Scientist: What surface of the target does the binder cover?

Colleague: A mostly helical face of a bacterial cobalamin-binding protein, with its neighboring loops. It mixes hydrophobic and acidic side chains, and a 94-residue minibinder lays four strands across it. All structures and binding outcomes here are computed, not measured.

Scientist: The target sequence is: MVTEDLKELLSNLKEKDVYNVVRKMIDDGKSPREILKECQSGMRIIGERYKNGEYFVADMMYAGEIMRNVMDILKPFMSTSGEIEEIGTVVIGTVKGDIHDLGKDVVSITLQGNGFKVVDLGVDVPAEKFVKAIKENKPQIVGMSVFLTSCFPSVENIVKAINDAGLHEFIKIMIGGAPVTDYVAQQTGCDFYGKDAASALDFSLKVISNKL

The starting binder, our first template, is: SRTRRLLINRRPGPFGEDLLVVILSRQDDGRLSIFEARREPDADGRWRHSVTEYDLDAPVSAAELDALVAEITDPALTLDEIEARIEAFVDRVQ

Predicted structure:
Amino acid sequence: MVTEDLKELLSNLKEKDVYNVVRKMIDDGKSPREILKECQSGMRIIGERYKNGEYFVADMMYAGEIMRNVMDILKPFMSTSGEIEEIGTVVIGTVKGDIHDLGKDVVSITLQGNGFKVVDLGVDVPAEKFVKAIKENKPQIVGMSVFLTSCFPSVENIVKAINDAGLHEFIKIMIGGAPVTDYVAQQTGCDFYGKDAASALDFSLKVISNKL
Amino acid sequence: SRTRRLLINRRPGPFGEDLLVVILSRQDDGRLSIFEARREPDADGRWRHSVTEYDLDAPVSAAELDALVAEITDPALTLDEIEARIEAFVDRVQ
């Protein structure tokens, strides 16, 4: 009963019930960290449902907004001295020549809902903007989205610029988008192929906990 | 500053509940992207879905965005009417 349904309610996109249970858990003295841990479990289930075709991009976007609202509910109950600490930083953008942002936004929402600070560079992002953002934000993960195979050279250029700046040893580079495969990730010098938002999240969590 | 609006629209359909998710993202320079994701049950108990994305070159003011949001959040509108109003807005701005 106490935490019984938060993971399940969120995984089923029961928006109003999620907010009510979060408020009740706060009233019962649960910490924001405990509540967010249950929410993270729900978001992983949503990611698996998206992966297997049970959920679609609309469901992922809805889940992200529910999490954004959960964070708003929790914010007044977090300590200003550090209770609200981002667990890591991700720089993400759609590569130069490509203006598709659907998959990038799904990933961004998922990461934000799981405690990451996301620095979203937008679309049509040139290599120098990625390098600048890495230097300024010191992320653990850099994500690239690409939908057009004609833009794979842009991926290569961005990875080369990161390497030439000596930055690749401090970060992990993930790539996603409809035409991307493990082979494409390997050939462009990326560290991970994120098939979907769930796999991008799983990789990002591993980076900050296991290889930082 | 960057502004993001998310609208969740549920309506009765011929084979169950239809869903339309609309996300409007306005950049500081007035560029607006609009994402529509529509999901409908079909007669076979499966899902039909479609995605439409608009990326507007012409700048959109915050007031124009607010007016569009107010127009398309009318609960009396059907999902088709919401989509048509968004398309008309895109056509007018471009």

What does W47A+T73R do to this binder?

Colleague: Predicted binding is unchanged, so the template stays. Trp47 rests against target Phe56; alanine loses that contact, but binder Val51 meets the ring instead, perhaps compensating. Position 73 makes no lasting contact either way.

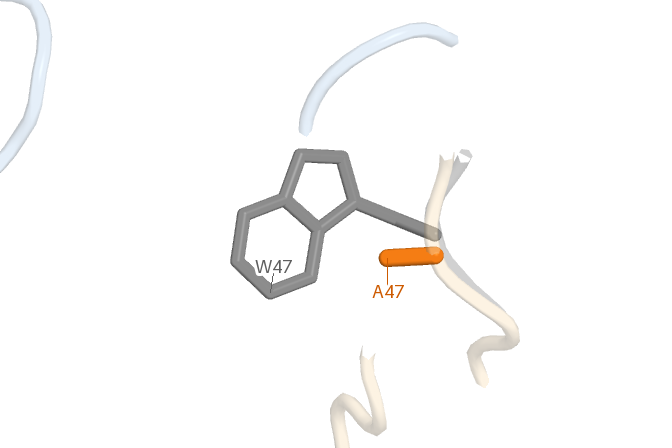
W47A, with the old binder overlaid on the new pose and no target residue near enough to draw; close-ups show old side chains gray, new ones orange and target residues blue. Only one of the repeated predictions is pictured each time, with dashes for its possible hydrogen bonds; the discussion ignores those that don't recur across predictions.

Scientist: And R39Y?

Colleague: It is predicted to be harmful. Arg39 lies against target Phe56 and forms a salt bridge with Asp59. With tyrosine, the binder cannot be placed reliably, possibly because the charge pairing is gone.

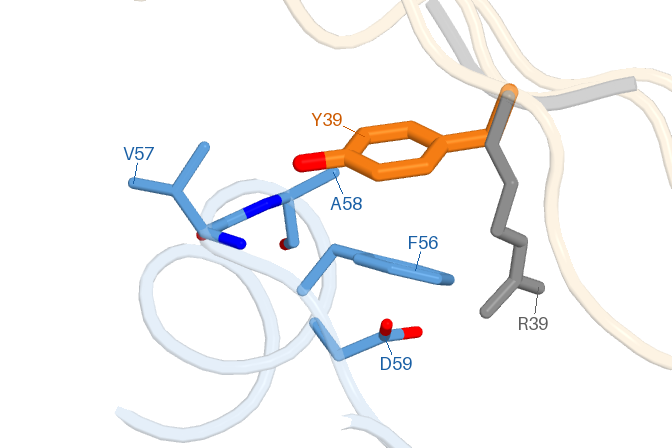
R39Y overlaid on the earlier pose, with target Phe56, Val57, Ala58 and Asp59.

Scientist: What about R10Y?

Colleague: Predicted binding is reduced. Arg10 leans on target Tyr62, but the tyrosine design has no dependable pose, leaving the cause unclear.

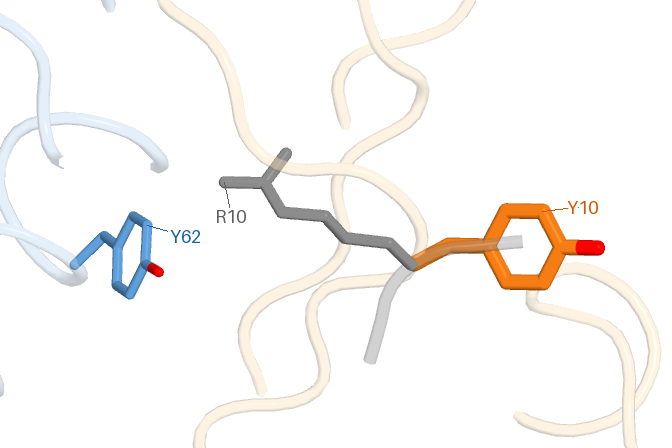
R10Y beside target Tyr62.

Scientist: How does A37F+R39H fare?

Colleague: It comes out behind in the prediction, with an uncertain pose. Phenylalanine may crowd target Ala58, where Ala37 sits, and mostly neutral histidine is a poor partner for target Asp59. Their effects cannot be separated.

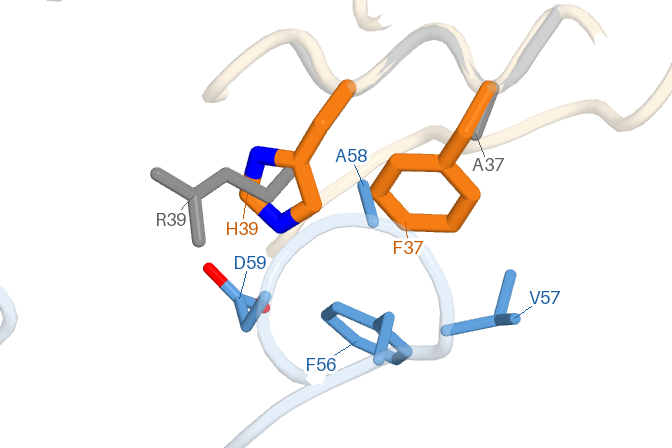
A37F+R39H overlaid on the earlier pose, with target Phe56, Val57, Ala58 and Asp59.

Scientist: And F35Y+D55Y?

Colleague: Predicted binding is improved, and this becomes the template. Phe35 contacts target Val57 and Leu102, while Tyr35 keeps only Leu102. Asp55 just grazes target Ile99, whereas Tyr55 settles against His100. That added ring contact may help, though this design alone cannot divide the credit.

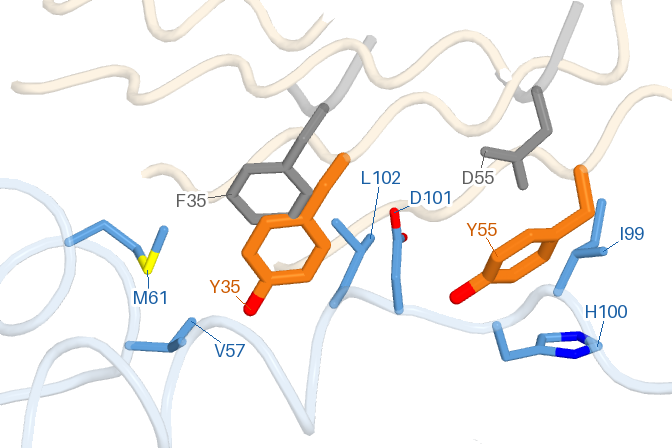
F35Y+D55Y among target Val57, Met61, Ile99, His100, Asp101 and Leu102.

Scientist: What happens with R31Y?

Colleague: It is predicted to be harmless, but is not carried forward. Arg31 touches target Ile99 and pairs with Asp124, and tyrosine does neither. Binder Arg2 and Arg4 gain contacts with target Gly122 and Asp105, which may offset the loss.

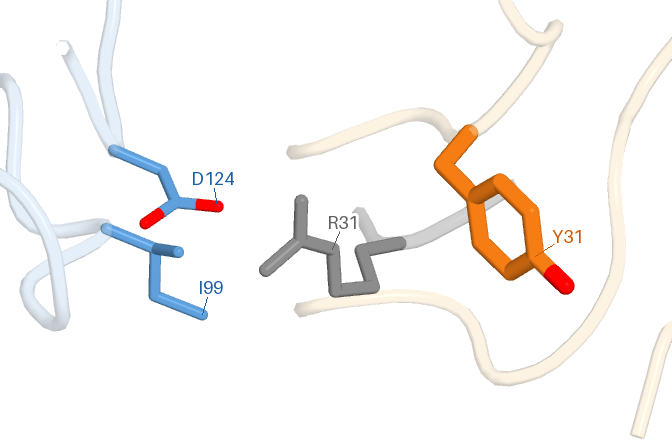
R31Y with target Ile99 and Asp124.

Scientist: And V21I?

Colleague: It comes out level in the prediction, so valine stays. Both side chains rest on target Ala58. The binder shifts, its Gln27 reaching target Ile99 as its Ala37 leaves target Ala58.

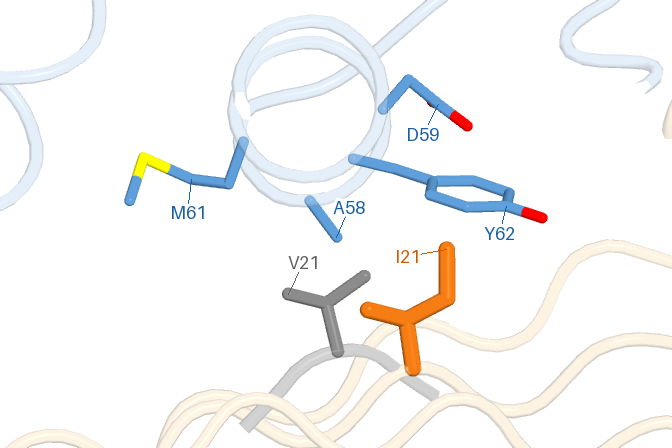
V21I near target Ala58, Asp59, Met61 and Tyr62.

Scientist: What about R10S+V51A?

Colleague: Predicted binding is unchanged, as is the template. Serine gives up Arg10's hydrogen bond to target Tyr62, and alanine loses Val51's faint contact with target Val57. The pose moves, with binder Tyr35 replacing Ala37 against target Ala58. Neither original side chain seems essential here.

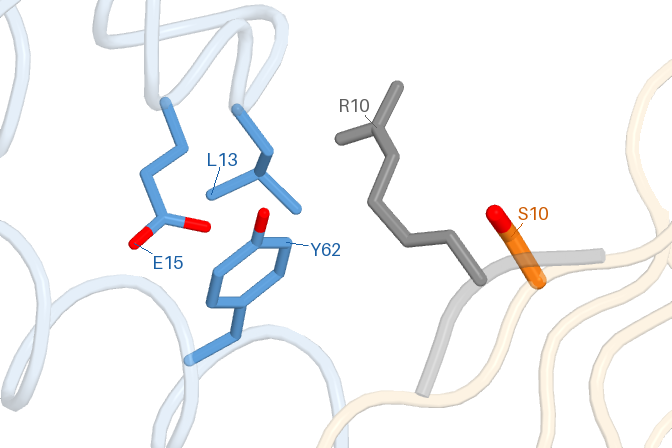
R10S with target Leu13, Glu15 and Tyr62.

Scientist: How does I23L do?

Colleague: It is computed to be favorable and joins the template. Isoleucine contacts target Met61; leucine, branching farther from the backbone, also reaches Ile109 and probably fits this hydrophobic patch better. Among other rearrangements, binder Ser25 moves its hydrogen bond from target Asp101 to Asp105, and binder Gln27 takes over at Asp101.

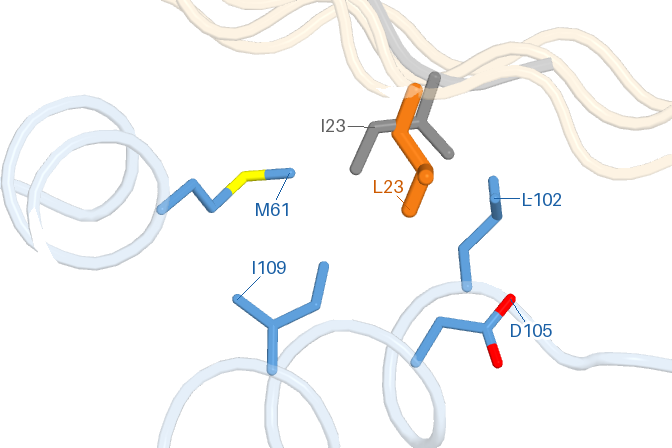
I23L among target Met61, Leu102, Asp105 and Ile109.

Scientist: And H49G?

Colleague: Predicted binding is greatly improved, giving a new template. His49 presses on target Phe56, which glycine hardly reaches. However, binder Trp47 now hydrogen-bonds to the backbone of target Gly53 and lies against target Tyr55, while binder Leu23 adds target Leu102. Removing the histidine plausibly lets its neighbors seat more closely.

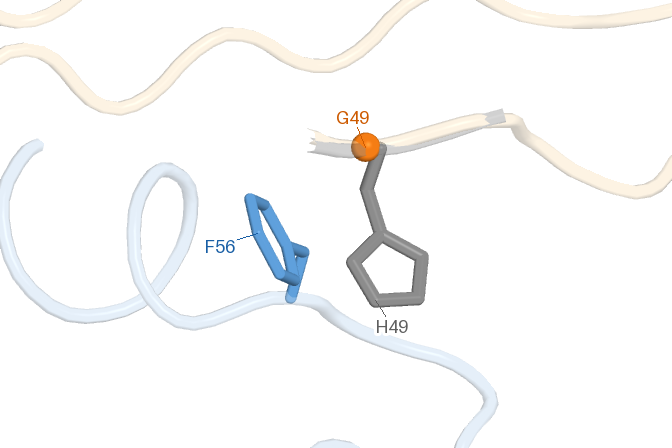
H49G beside target Phe56.

Scientist: What does S50A do?

Colleague: It is computed to be neutral and is not kept. Serine and alanine both merely brush target Phe56, so the hydroxyl seems to matter little.

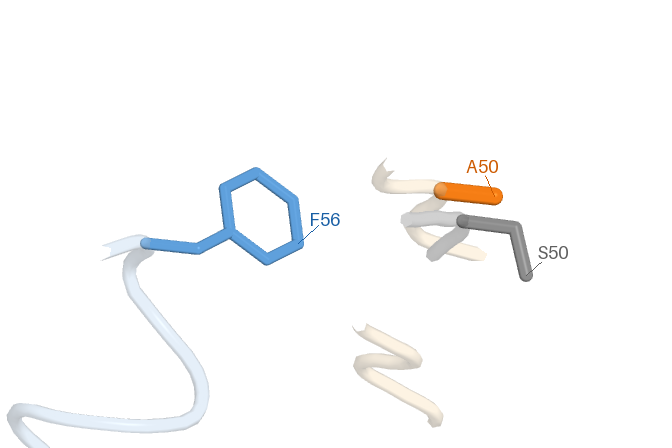
S50A beside target Phe56.

Scientist: And Y55D?

Colleague: It comes out far behind in the prediction. Binder Tyr55 covers target His100 and Leu102, whereas aspartate only skims Leu102 and Phe147. Binder Arg2 and Arg4 also lose their bonds to target Asp120. This reversal isolates position 55, suggesting that its tyrosine contributes to the earlier paired gain.

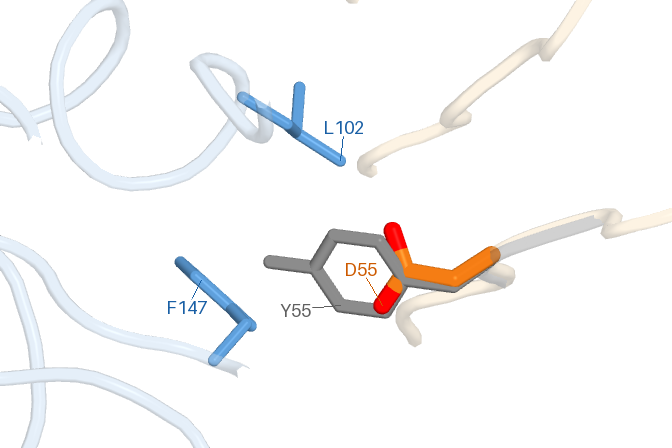
Y55D, with the old binder overlaid on the new pose, near target Leu102 and Phe147.

Scientist: What about L6K?

Colleague: It is predicted to be very harmful. Leu6 sits against target Glu65 and Ile109. Lysine forms a salt bridge with Glu65 but loses Ile109, and binder Leu23 loses target Leu102. The charge pair apparently cannot repay the lost hydrophobic packing.

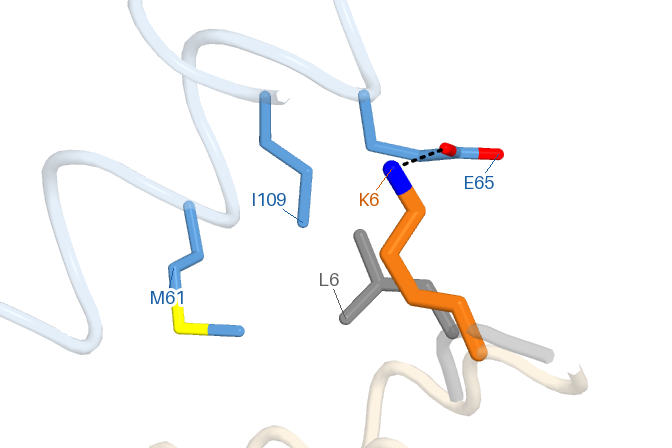
L6K with target Met61, Glu65 and Ile109.

Scientist: And R10W?

Colleague: Predicted binding is unchanged, so arginine stays. Tryptophan still lies against target Tyr62, but drops arginine's hydrogen bond to it and the salt bridge to target Glu15. With serine and tryptophan both tolerated, neither lost charge nor bulk readily explains the R10Y result.

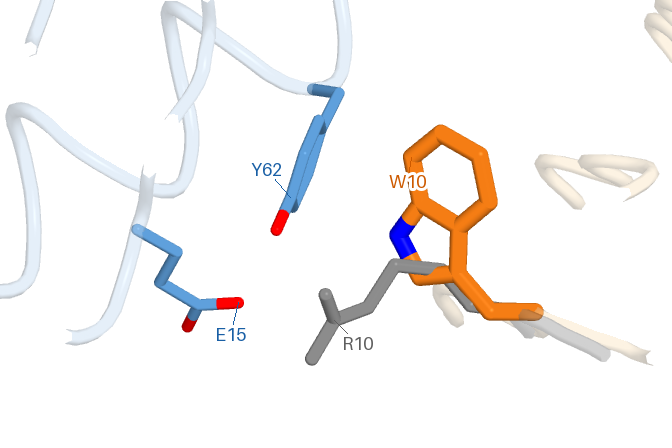
R10W with target Glu15 and Tyr62.

Scientist: How does E53V fare?

Colleague: It is computed to be unfavorable. Glutamate and valine both touch target Leu102, so the contacts do not explain the difference.

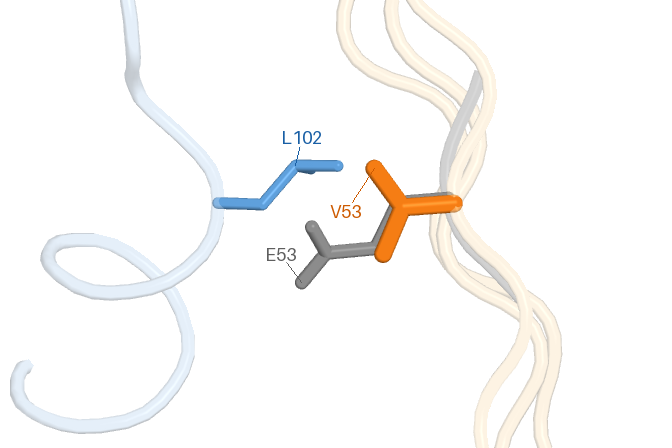
E53V beside target Leu102.

Scientist: What about I8N+L19M?

Colleague: Predicted binding is sharply reduced. Ile8 spans target Tyr62 and Glu65, while asparagine keeps only Tyr62. Methionine retains Leu19's contacts with target Ala58, Asp59 and Tyr62. A polar amide at a packed position is a plausible cause, but neither substitution appears alone.

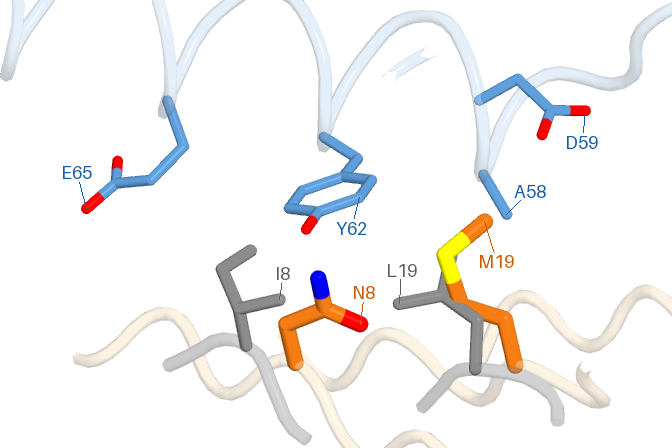
I8N+L19M among target Ala58, Asp59, Tyr62 and Glu65.

Scientist: And Y55I?

Colleague: This design comes out behind in the prediction. Isoleucine keeps the contact with target His100 but loses Leu102, as does binder Ser33. Hydrophobicity alone seems insufficient: tyrosine's broad ring spans both target residues, which neither isoleucine nor aspartate manages.

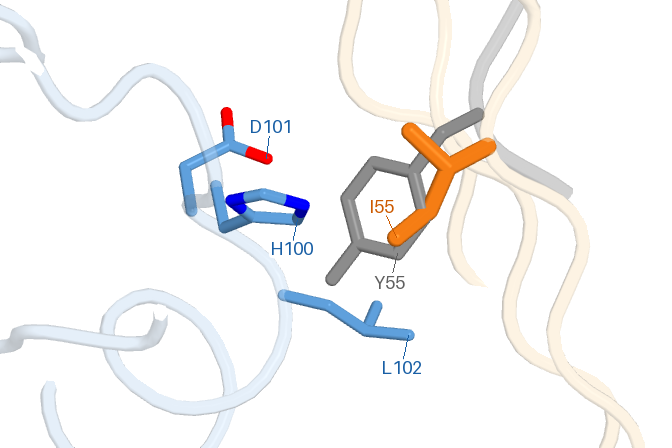
Y55I with target His100, Asp101 and Leu102.

Scientist: Which design is best overall?

Colleague: The one carrying I23L+F35Y+H49G+D55Y, which comes out far ahead of the start in the prediction and has a confidently modelled interface. Its sequence is: SRTRRLLINRRPGPFGEDLLVVLLSRQDDGRLSIYEARREPDADGRWRGSVTEYYLDAPVSAAELDALVAEITDPALTLDEIEARIEAFVDRVQ

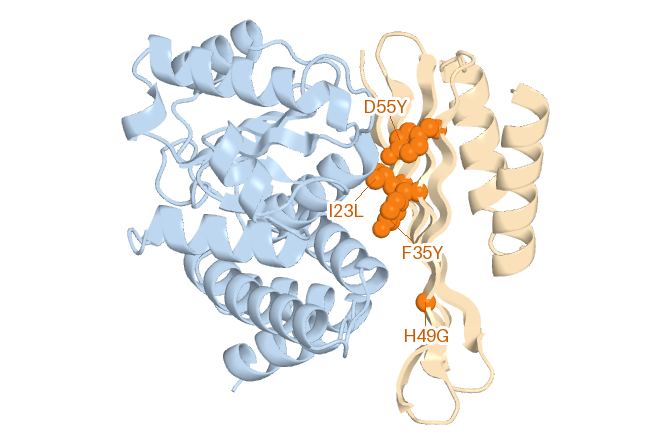
The final complex, with the target pale blue, the binder pale orange and side chains that differ from the start as orange spheres.

Scientist: So what does this target want from a binder?

Colleague: The predictions favor a hydrophobic center, with binder Leu6 and Leu23, and probably Ile8, covering target Met61, Tyr62, Glu65, Leu102 and Ile109. They favor tyrosine at binder position 55, across target His100 and Leu102, and glycine at 49, which seems to let binder Trp47 settle against the target loop around Phe56. Binder Tyr35 also touches the central patch, though its separate contribution is unknown.

Around that center, they favor keeping binder Arg39 opposite target Asp59, and binder Glu53 beside target Leu102. Binder positions 10, 21, 31 and 50 tolerate some substitutions, even ones that remove a salt bridge.

The predictions argue against lysine at binder position 6, tyrosine at 10 or 39, histidine at 49, valine at 53, and aspartate or isoleucine at 55, as well as the pairs A37F+R39H and I8N+L19M. Above all, they favor side chains shaped to fit the hydrophobic surface, and discourage trading that fit for an extra charge pair.